Our target is the autoproteolytic subunit of translesion error-prone DNA polymerase V from Bacteroidota, or possibly one domain of it.

Target sequence: MEEALKRRVLDIALPFVNTSIPAGFPTPALDYQEEEIDLSRILQPNPNSSFIIKVKGDSMTDANIPDGCMAVVDRSIRPGTGDIIVAALNGEYTVKRLVKAGRSWVLHPENAFYKPIVITEDCDFQVWGVVTAVIVDMRK

Starting binder: MEEVLREFREALEELRRLDVQVTDLDGREITAEDLEEGGLRPPIIDNIEEGTSARAFRLLFRLFELSDRYREERRRQ

Predicted structure:
């Protein structure tokens, strides 16, 4: 009964080659593992607390989070220093690295064109979740 | 449970009025019926515009809270 009430997750079963393959070297046709990999479990280990947001802007490109990508966000993770977070700051959505600098928290962009933002008590700041994975569509 | 579903539908409609897209991985719009069928699959959130971000995030937060409440209430029944 309780197993039937569990959240449905996207069940993507893909063939998985569990070995390293040297670049430019022909590999003999072996039966590598016929195991399947469930991408939804890898990308969203906590599906009940996760959501995906399309990223707008280029402030995180040096962290391989480009404009237009999908970021997997987990609401259940308590954010800490070094985490990339999605947050509301003064009425605006932002994606930044959260960094502790001394006794202050700072939202650090991953693009030198942008300035860090020190979080003060007069900021309207709410963490939405921690980014746990990024998906980039290479064909767009 | 009916009240949670009603509030969930209302929040979705408000998000639609803000032109915020809330879909599943197949591109289908999320509905309250998705909660009934075993819980909310992780939604894809797109098209949050500057100037409405705070309202959009409050509505998204409410959707997730209602989903958690629905799951909790269903488990107790």
């Amino acid at each position: 009964m309780e197993e039937a009430l569990k959240r449905r997750v996207l069940d993507i079963a893909l063939p998985f080659v569990n070995t390293s393959i040297p670049a430019g070297f022909p590999t003999p046709a072996l039966d590598y593992q016929e195991e399947e990999i469930d991408l939804s479990r890898i990308l969203q280990p906590n599906p009940n607390s996760s959501f995906i947001i399309k990223v707008k802007g280029d402030s995180m490109t040096d962290a391989n989070i480009p404009d237009g990508c999908m970021a997997v966000v987990d609401r259940s993770i308590r954010p800490g220093t070094g985490d990339i977070i999605v947050a509301a700051l003064n009425g605006e959505y932002t994606v930044k690295r959260l960094v502790k600098a001394g006794r202050s928290w700072v939202l650090h962009p991953e693009n030198a064109f942008y300035k860090p933002i020190v979080i003060t008590e007069d900021c309207d700041f709410q963490v939405w979740g921690v980014v746990t994975a990024v998906i980039v569509d290479m064909r767009k | 449970m009916e009240e949670v579903l009603r509030e969930f539908r209302e929040a979705l409609e408000e998000l639609r009025r803000l032109d915020v897209q809330v879909t599943d991985l197949d591109g289908r719009e999320i509905t309250a019926e998705d909660l009934e069928e075993g819980g909310l699959r992780p939604p894809i959130i797109d098209n949050i515009e500057e100037g409405t971000s705070a309202r959009a995030f409050r509505l998204l937060f409410r959707l997730f809270e209602l989903s958690d409440r629905y799951r909790e209430e269903r488990r107790r029944q």

Every structure and every effect on binding here is computed, not measured.

We begin with L25V/L60V/F64W. The binder's L25, in a loop, grazes target Q44 and I52. On its third helix, L60 rests on target W128, and F64 on target F51, R75 and W128. Once these replacements are in the sequence, predicted affinity is far lower. The model cannot place the binder reliably, so no new contacts tell us which replacement is responsible. The starting design remains the current lead.

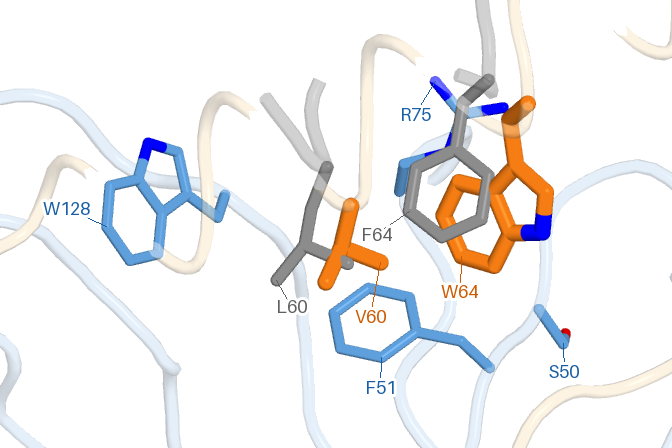
F64W and L60V beside target F51, R75 and W128, with old side chains in gray, new ones in orange and target residues in blue. Here and below, any dashes link polar atoms that lie close in one sampled model; the text goes by what most predictions agree on, which may be fewer bonds.

Next comes E37S/R41M/G51Y. E37, on the binder's second helix, has no lasting contact. In its loops, R41 lies against target L10, and the backbone of G51 hydrogen-bonds to target E92. Against the target, this set makes for a worse predicted binder. The pose is again uncertain. Perhaps the loop needs glycine's flexibility, but we cannot separate the replacements.

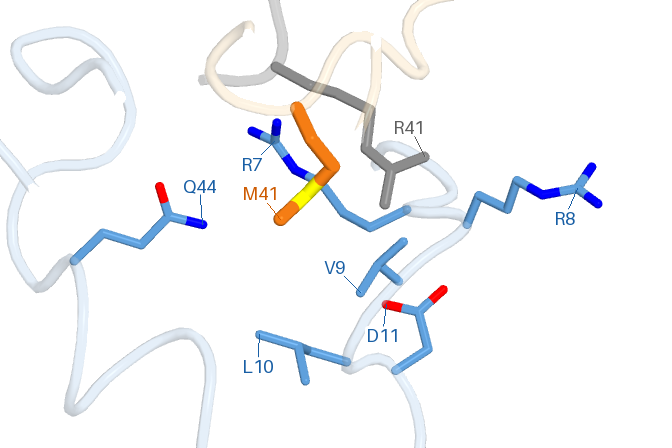
R41M near target V9, L10 and Q44.

Now take Q21R/P42Y/S53A. Q21, on the binder's first strand, makes no regular contact, loop residue P42 touches target Q44, and S53, on the third helix, meets target E92 and Y93. With the current lead as the baseline, these replacements raise predicted affinity, and we carry all three forward.

R21 stays clear of the target, and A53 keeps the serine's partners. Y42 spreads across target L10, Q44, P47, S50 and I52 and hydrogen-bonds to the backbone of target S40 and Q44. Elsewhere, binder I48 and R58 gain contacts, while I45 loses some and D46 gives up its salt bridge to target K54. A ring with a polar tip plausibly suits this partly greasy site, though the gain belongs to the whole set.

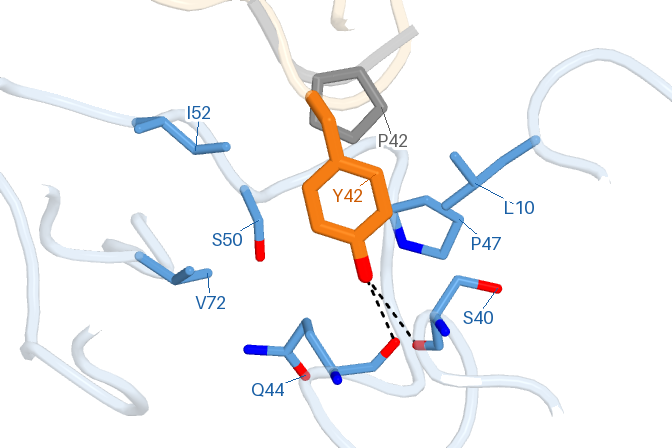
P42Y among target L10, S40, Q44, P47, S50 and I52.

Y42K changes only that tyrosine, with its broad contact and its bonds to the target backbone. The modelled interaction between the target and this variant suffers badly. No dependable pose emerges. Lysine probably cannot supply the flat surface, and burying its charge beside target L10 and I52 would be costly.

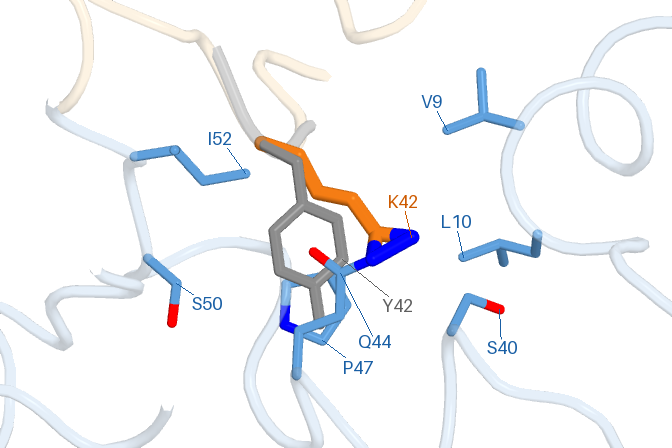
Y42K with target L10, Q44, P47 and I52.

The next step is A53E/R74G, both on the third helix. A53 touches target E92 and Y93, while R74 has no regular partner. Once the pair is in, affinity is expected to be lower. E53 keeps target Y93 but leaves E92, and binder I48 and E50 lose contacts nearby. Repulsion between glutamates is a reasonable guess, although G74, still away from the target, could also weaken the helix.

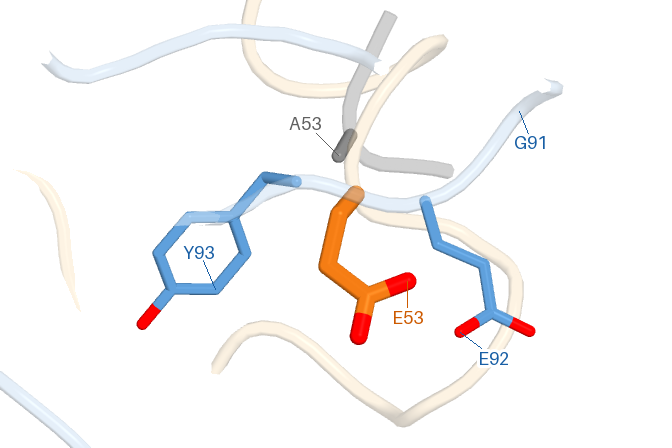
A53E beside target G91, E92 and Y93.

E37A shortens a binder side chain that only brushes target K6. Against the target, it makes for an essentially unchanged binder in the prediction. Alanine brushes K6 too, suggesting that the charge contributes little. Binder I48 loses a backbone hydrogen bond to target K56 at no evident cost. We keep the current lead.

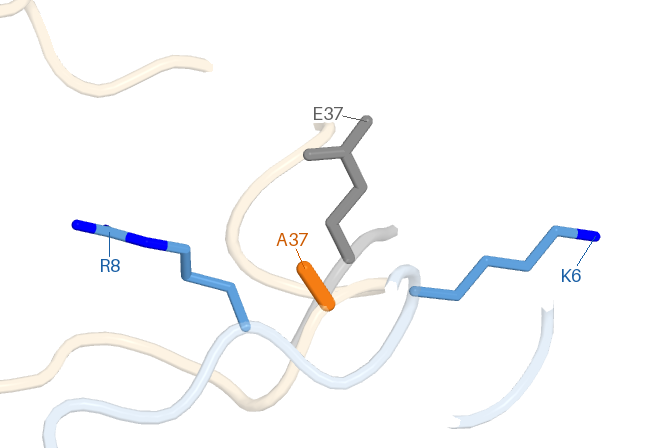
E37A near target K6 and R8.

Consider Y42L/P43A/A54P. Y42 covers the patch around target Q44 and I52. Its neighbor P43 leans on target F51 and pairs backbones with target I52, while A54, on the third helix, skims target G91 and W128. Relative to the current lead, the set lowers computed affinity. L42 retains some packing but loses target L10, P47 and the hydrogen bonds. A43 keeps its backbone bond but leaves target F51, and P54 settles on target G91. Reduced coverage may explain the decline, as may a proline in the helix.

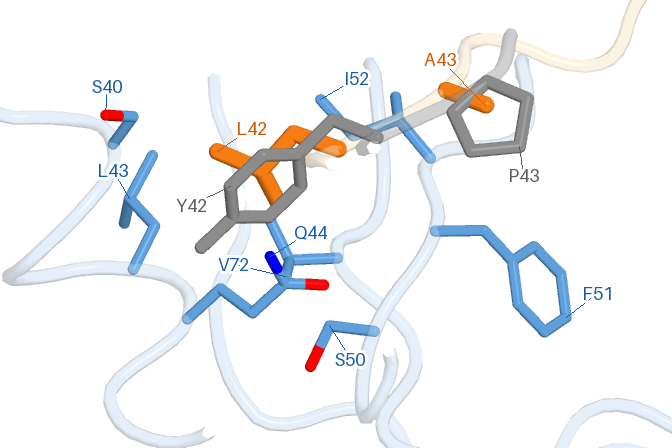
Y42L and P43A beside target Q44, F51 and I52.

With I45W we turn to the binder's second strand, where isoleucine sits on target F51 and shares a backbone hydrogen bond with target I52. The predicted interaction suffers severely, and the model finds no trustworthy pose. Branched isoleucine favors strands, and the much larger tryptophan probably crowds the place where the two backbones meet.

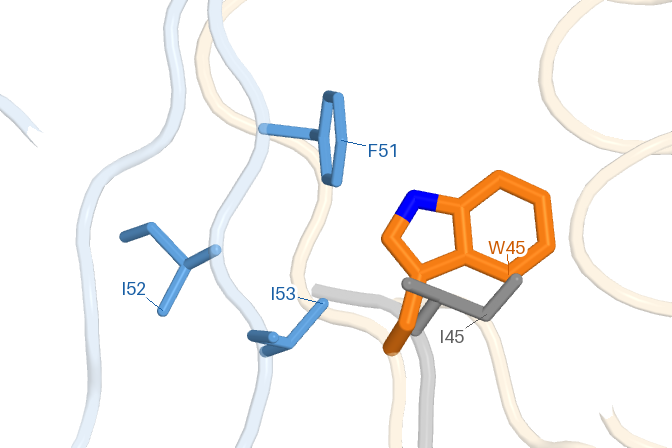
I45W next to target F51, I52 and I53.

Then we have R41V/G51Y. In the current lead, R41 grazes target P47 and N48, and the G51 backbone bonds to target E92. With both in the sequence, predicted affinity falls. V41 grazes the same residues, but Y51 loses the bond and only skims target G91, while binder I48 and A53 lose nearby contacts. Both steps containing G51Y have fared worse, which hints that this loop prefers glycine, though neither tests it alone.

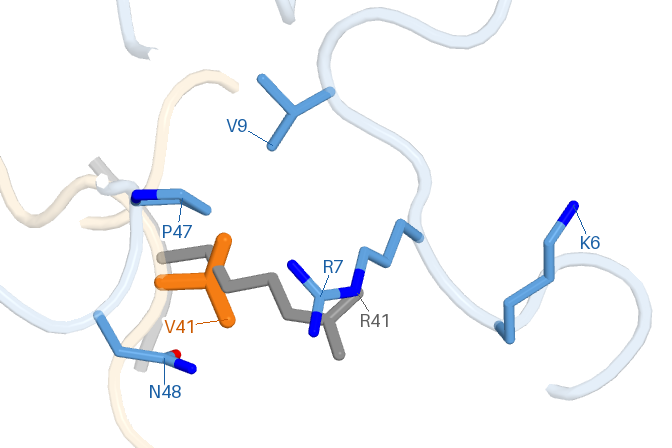
R41V near target P47 and N48.

A54N replaces the helix alanine that only just reaches target G91 and W128. It makes for a far better predicted binder and becomes the current lead. Asparagine both lies against target W128 and hydrogen-bonds to it. Binder G51 also gains a backbone bond to target G91, and I45 regains target I53. A short amide seems to have the reach and polarity to secure this end of the helix, and here a single replacement earns the credit.

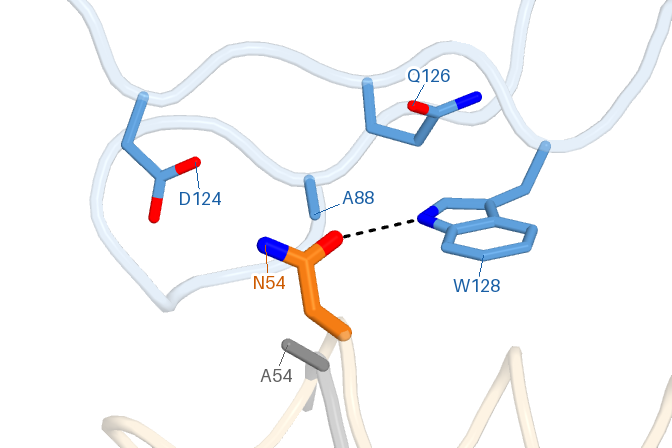
A54N with target A88, D124, Q126 and W128.

On to L25I/F57L. L25 now touches target V9, and F57, on the third helix, nestles among target F51, I53, V86, Y93 and W128. Measured against the current lead, the pair is computed to lower affinity sharply. I25 still touches target V9, but L57 holds only target W128. The likelier cause is that leucine underfills this hydrophobic pocket.

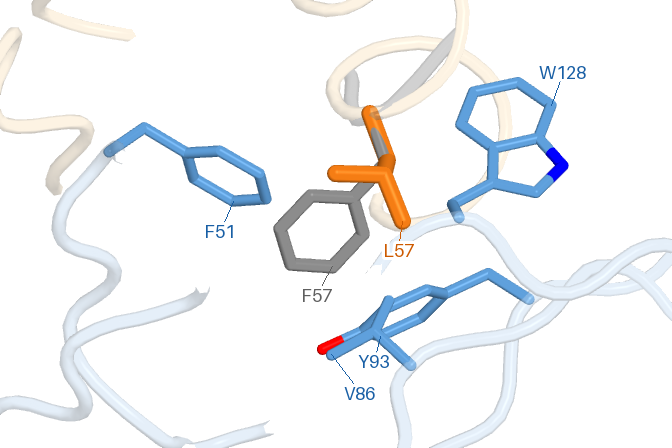
F57L among target F51, V86, Y93 and W128, with the old binder laid onto the new pose.

N54L/F57L alters the same pocket-bound phenylalanine along with the asparagine bonded to target W128. The modelled interaction suffers heavily. L54 has no side-chain hydrogen bond to offer and shifts to target G91, while L57 reaches only target Y93 and W128. Either loss could matter, and binder D46 regaining its salt bridge to target K54 does not make up for them.

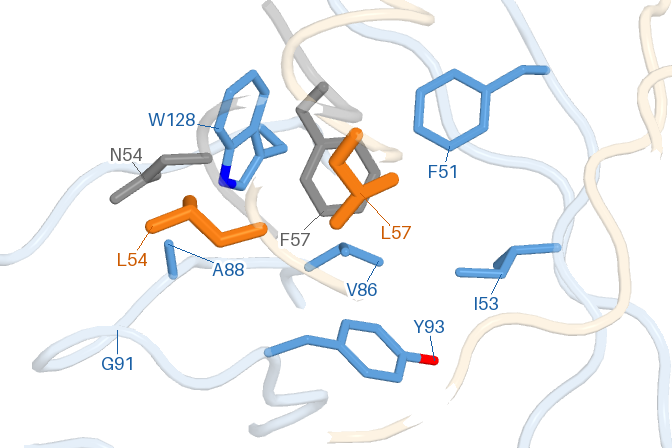
F57L and N54L near target F51, G91, Y93 and W128.

E36D trims a residue on the second helix that has no settled contact. Once it is in, predicted affinity is about the same. Aspartate keeps the charge and also stays off the target, and contacts lost by binder E37 and R71 appear dispensable. We do not keep it.

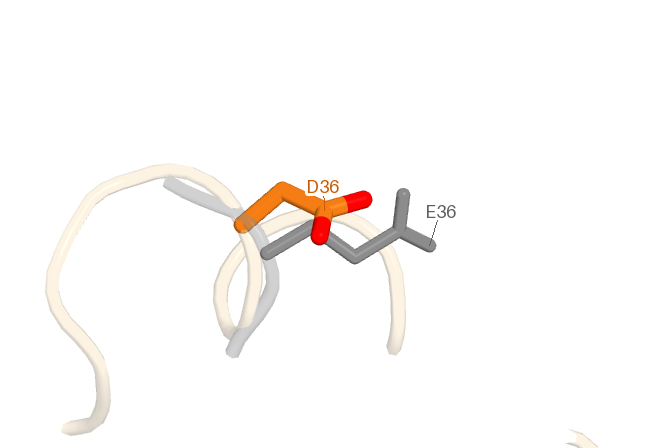
E36D, with no target residue close enough to draw.

Now for E14R/F61N. E14, on the first helix, has no steady partner, while F61, on the third, lies against target R75 and W128. The pair makes for a better predicted binder, and both replacements join the current lead. R14 remains away from the target. N61 keeps both of the phenylalanine's partners and adds a hydrogen bond to target R75, and binder Y42 gains a backbone bond to target P47. An amide oxygen suits arginine, which could explain the gain, but the charge reversal at binder position 14 may contribute too.

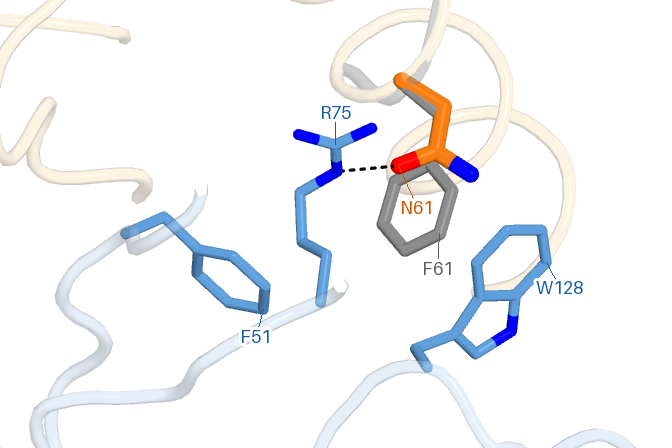
F61N beside target F51, R75 and W128.

In D19E/E37R, the binder's loop residue D19 has no regular contact and E37 just brushes target R7. With the current lead as the baseline, predicted affinity holds about level. E19 finds no partner and R37 merely skims target L5, so both look peripheral. Neither is kept.

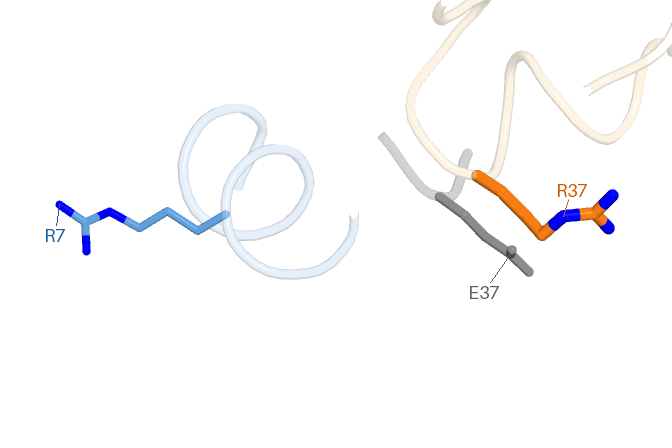
E37R near target R7.

We try E36D on this newer lead, where the glutamate still has no steady contact. The computed interaction is essentially unaffected. Aspartate again stays off the target, as we might expect at an exposed position, and the lead stands.

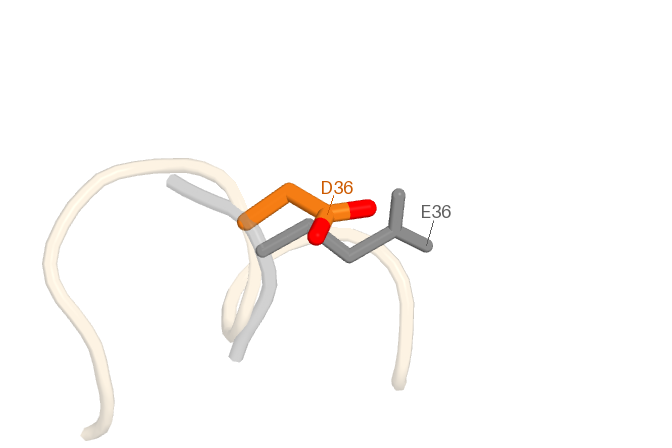
E36D, with no target residue within drawing range.

F57H changes just the ring seated among target F51, I53, V86, Y93 and W128. With histidine in the sequence, affinity is predicted to be lower. H57 touches only target W128, and binder N54 loses its hold on that same tryptophan. A smaller, polar ring apparently fills the pocket poorly and unsettles its neighbor.

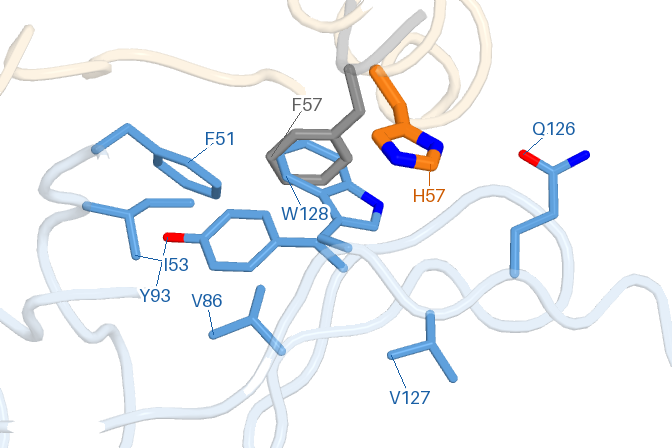
F57H among target F51, I53, V86, Y93 and W128.

D34E lengthens a side chain on the second helix that makes no consistent contact. It makes for a worse predicted binder. E34 has no partner either, and although binder Y42 loses its backbone bond to target P47, the contacts offer no clear explanation.

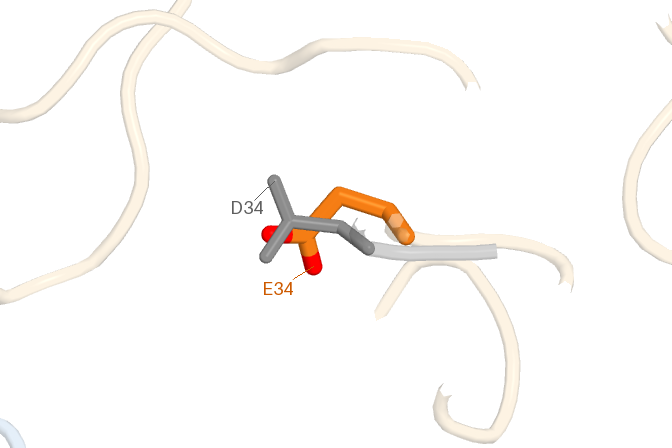
D34E, with no target residue near enough to show.

The best design overall therefore carries E14R/Q21R/P42Y/S53A/A54N/F61N. It is predicted to bind far better than the start, with a confidently modelled interface.

Final binder: MEEVLREFREALERLRRLDVRVTDLDGREITAEDLEEGGLRYPIIDNIEEGTANRAFRLLNRLFELSDRYREERRRQ

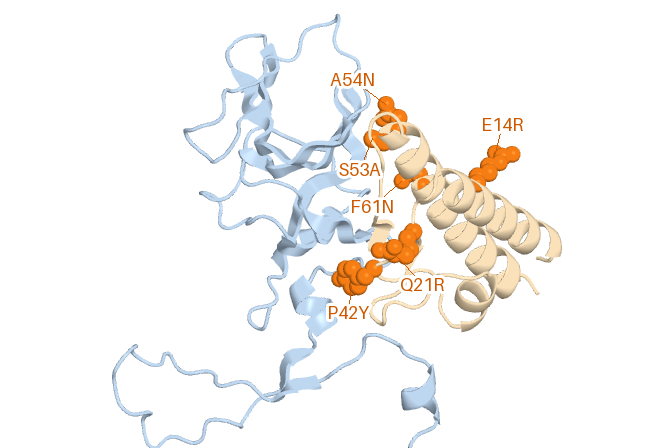
The whole final complex, with the target pale blue, the binder pale orange and side chains that differ from the start as orange spheres.

So what does this target want? The predictions favor a binder whose P43 and I45 pair backbones with target I52 and pack on target F51, with tyrosine at position 42 covering target L10, P47 and I52 and bonding to the backbone nearby. Along the third helix, they favor phenylalanine at 57 in the hydrophobic pocket, flanked by asparagine at 54 for target W128 and, less certainly, asparagine at 61 for target R75. Binder L60 and F64 complete the cover over target F51, and small residues at 51 and 53 seem to suit target G91 to Y93.

The predictions argue against lysine at binder position 42, tryptophan at 45 and a smaller or polar residue at 57. From combined replacements only, they also discourage leucine at 42, tyrosine at 51 and glutamate at 53. Positions 36 and 37 look tolerant, but D34E warns us that even a conservative replacement away from the target can lower predicted affinity.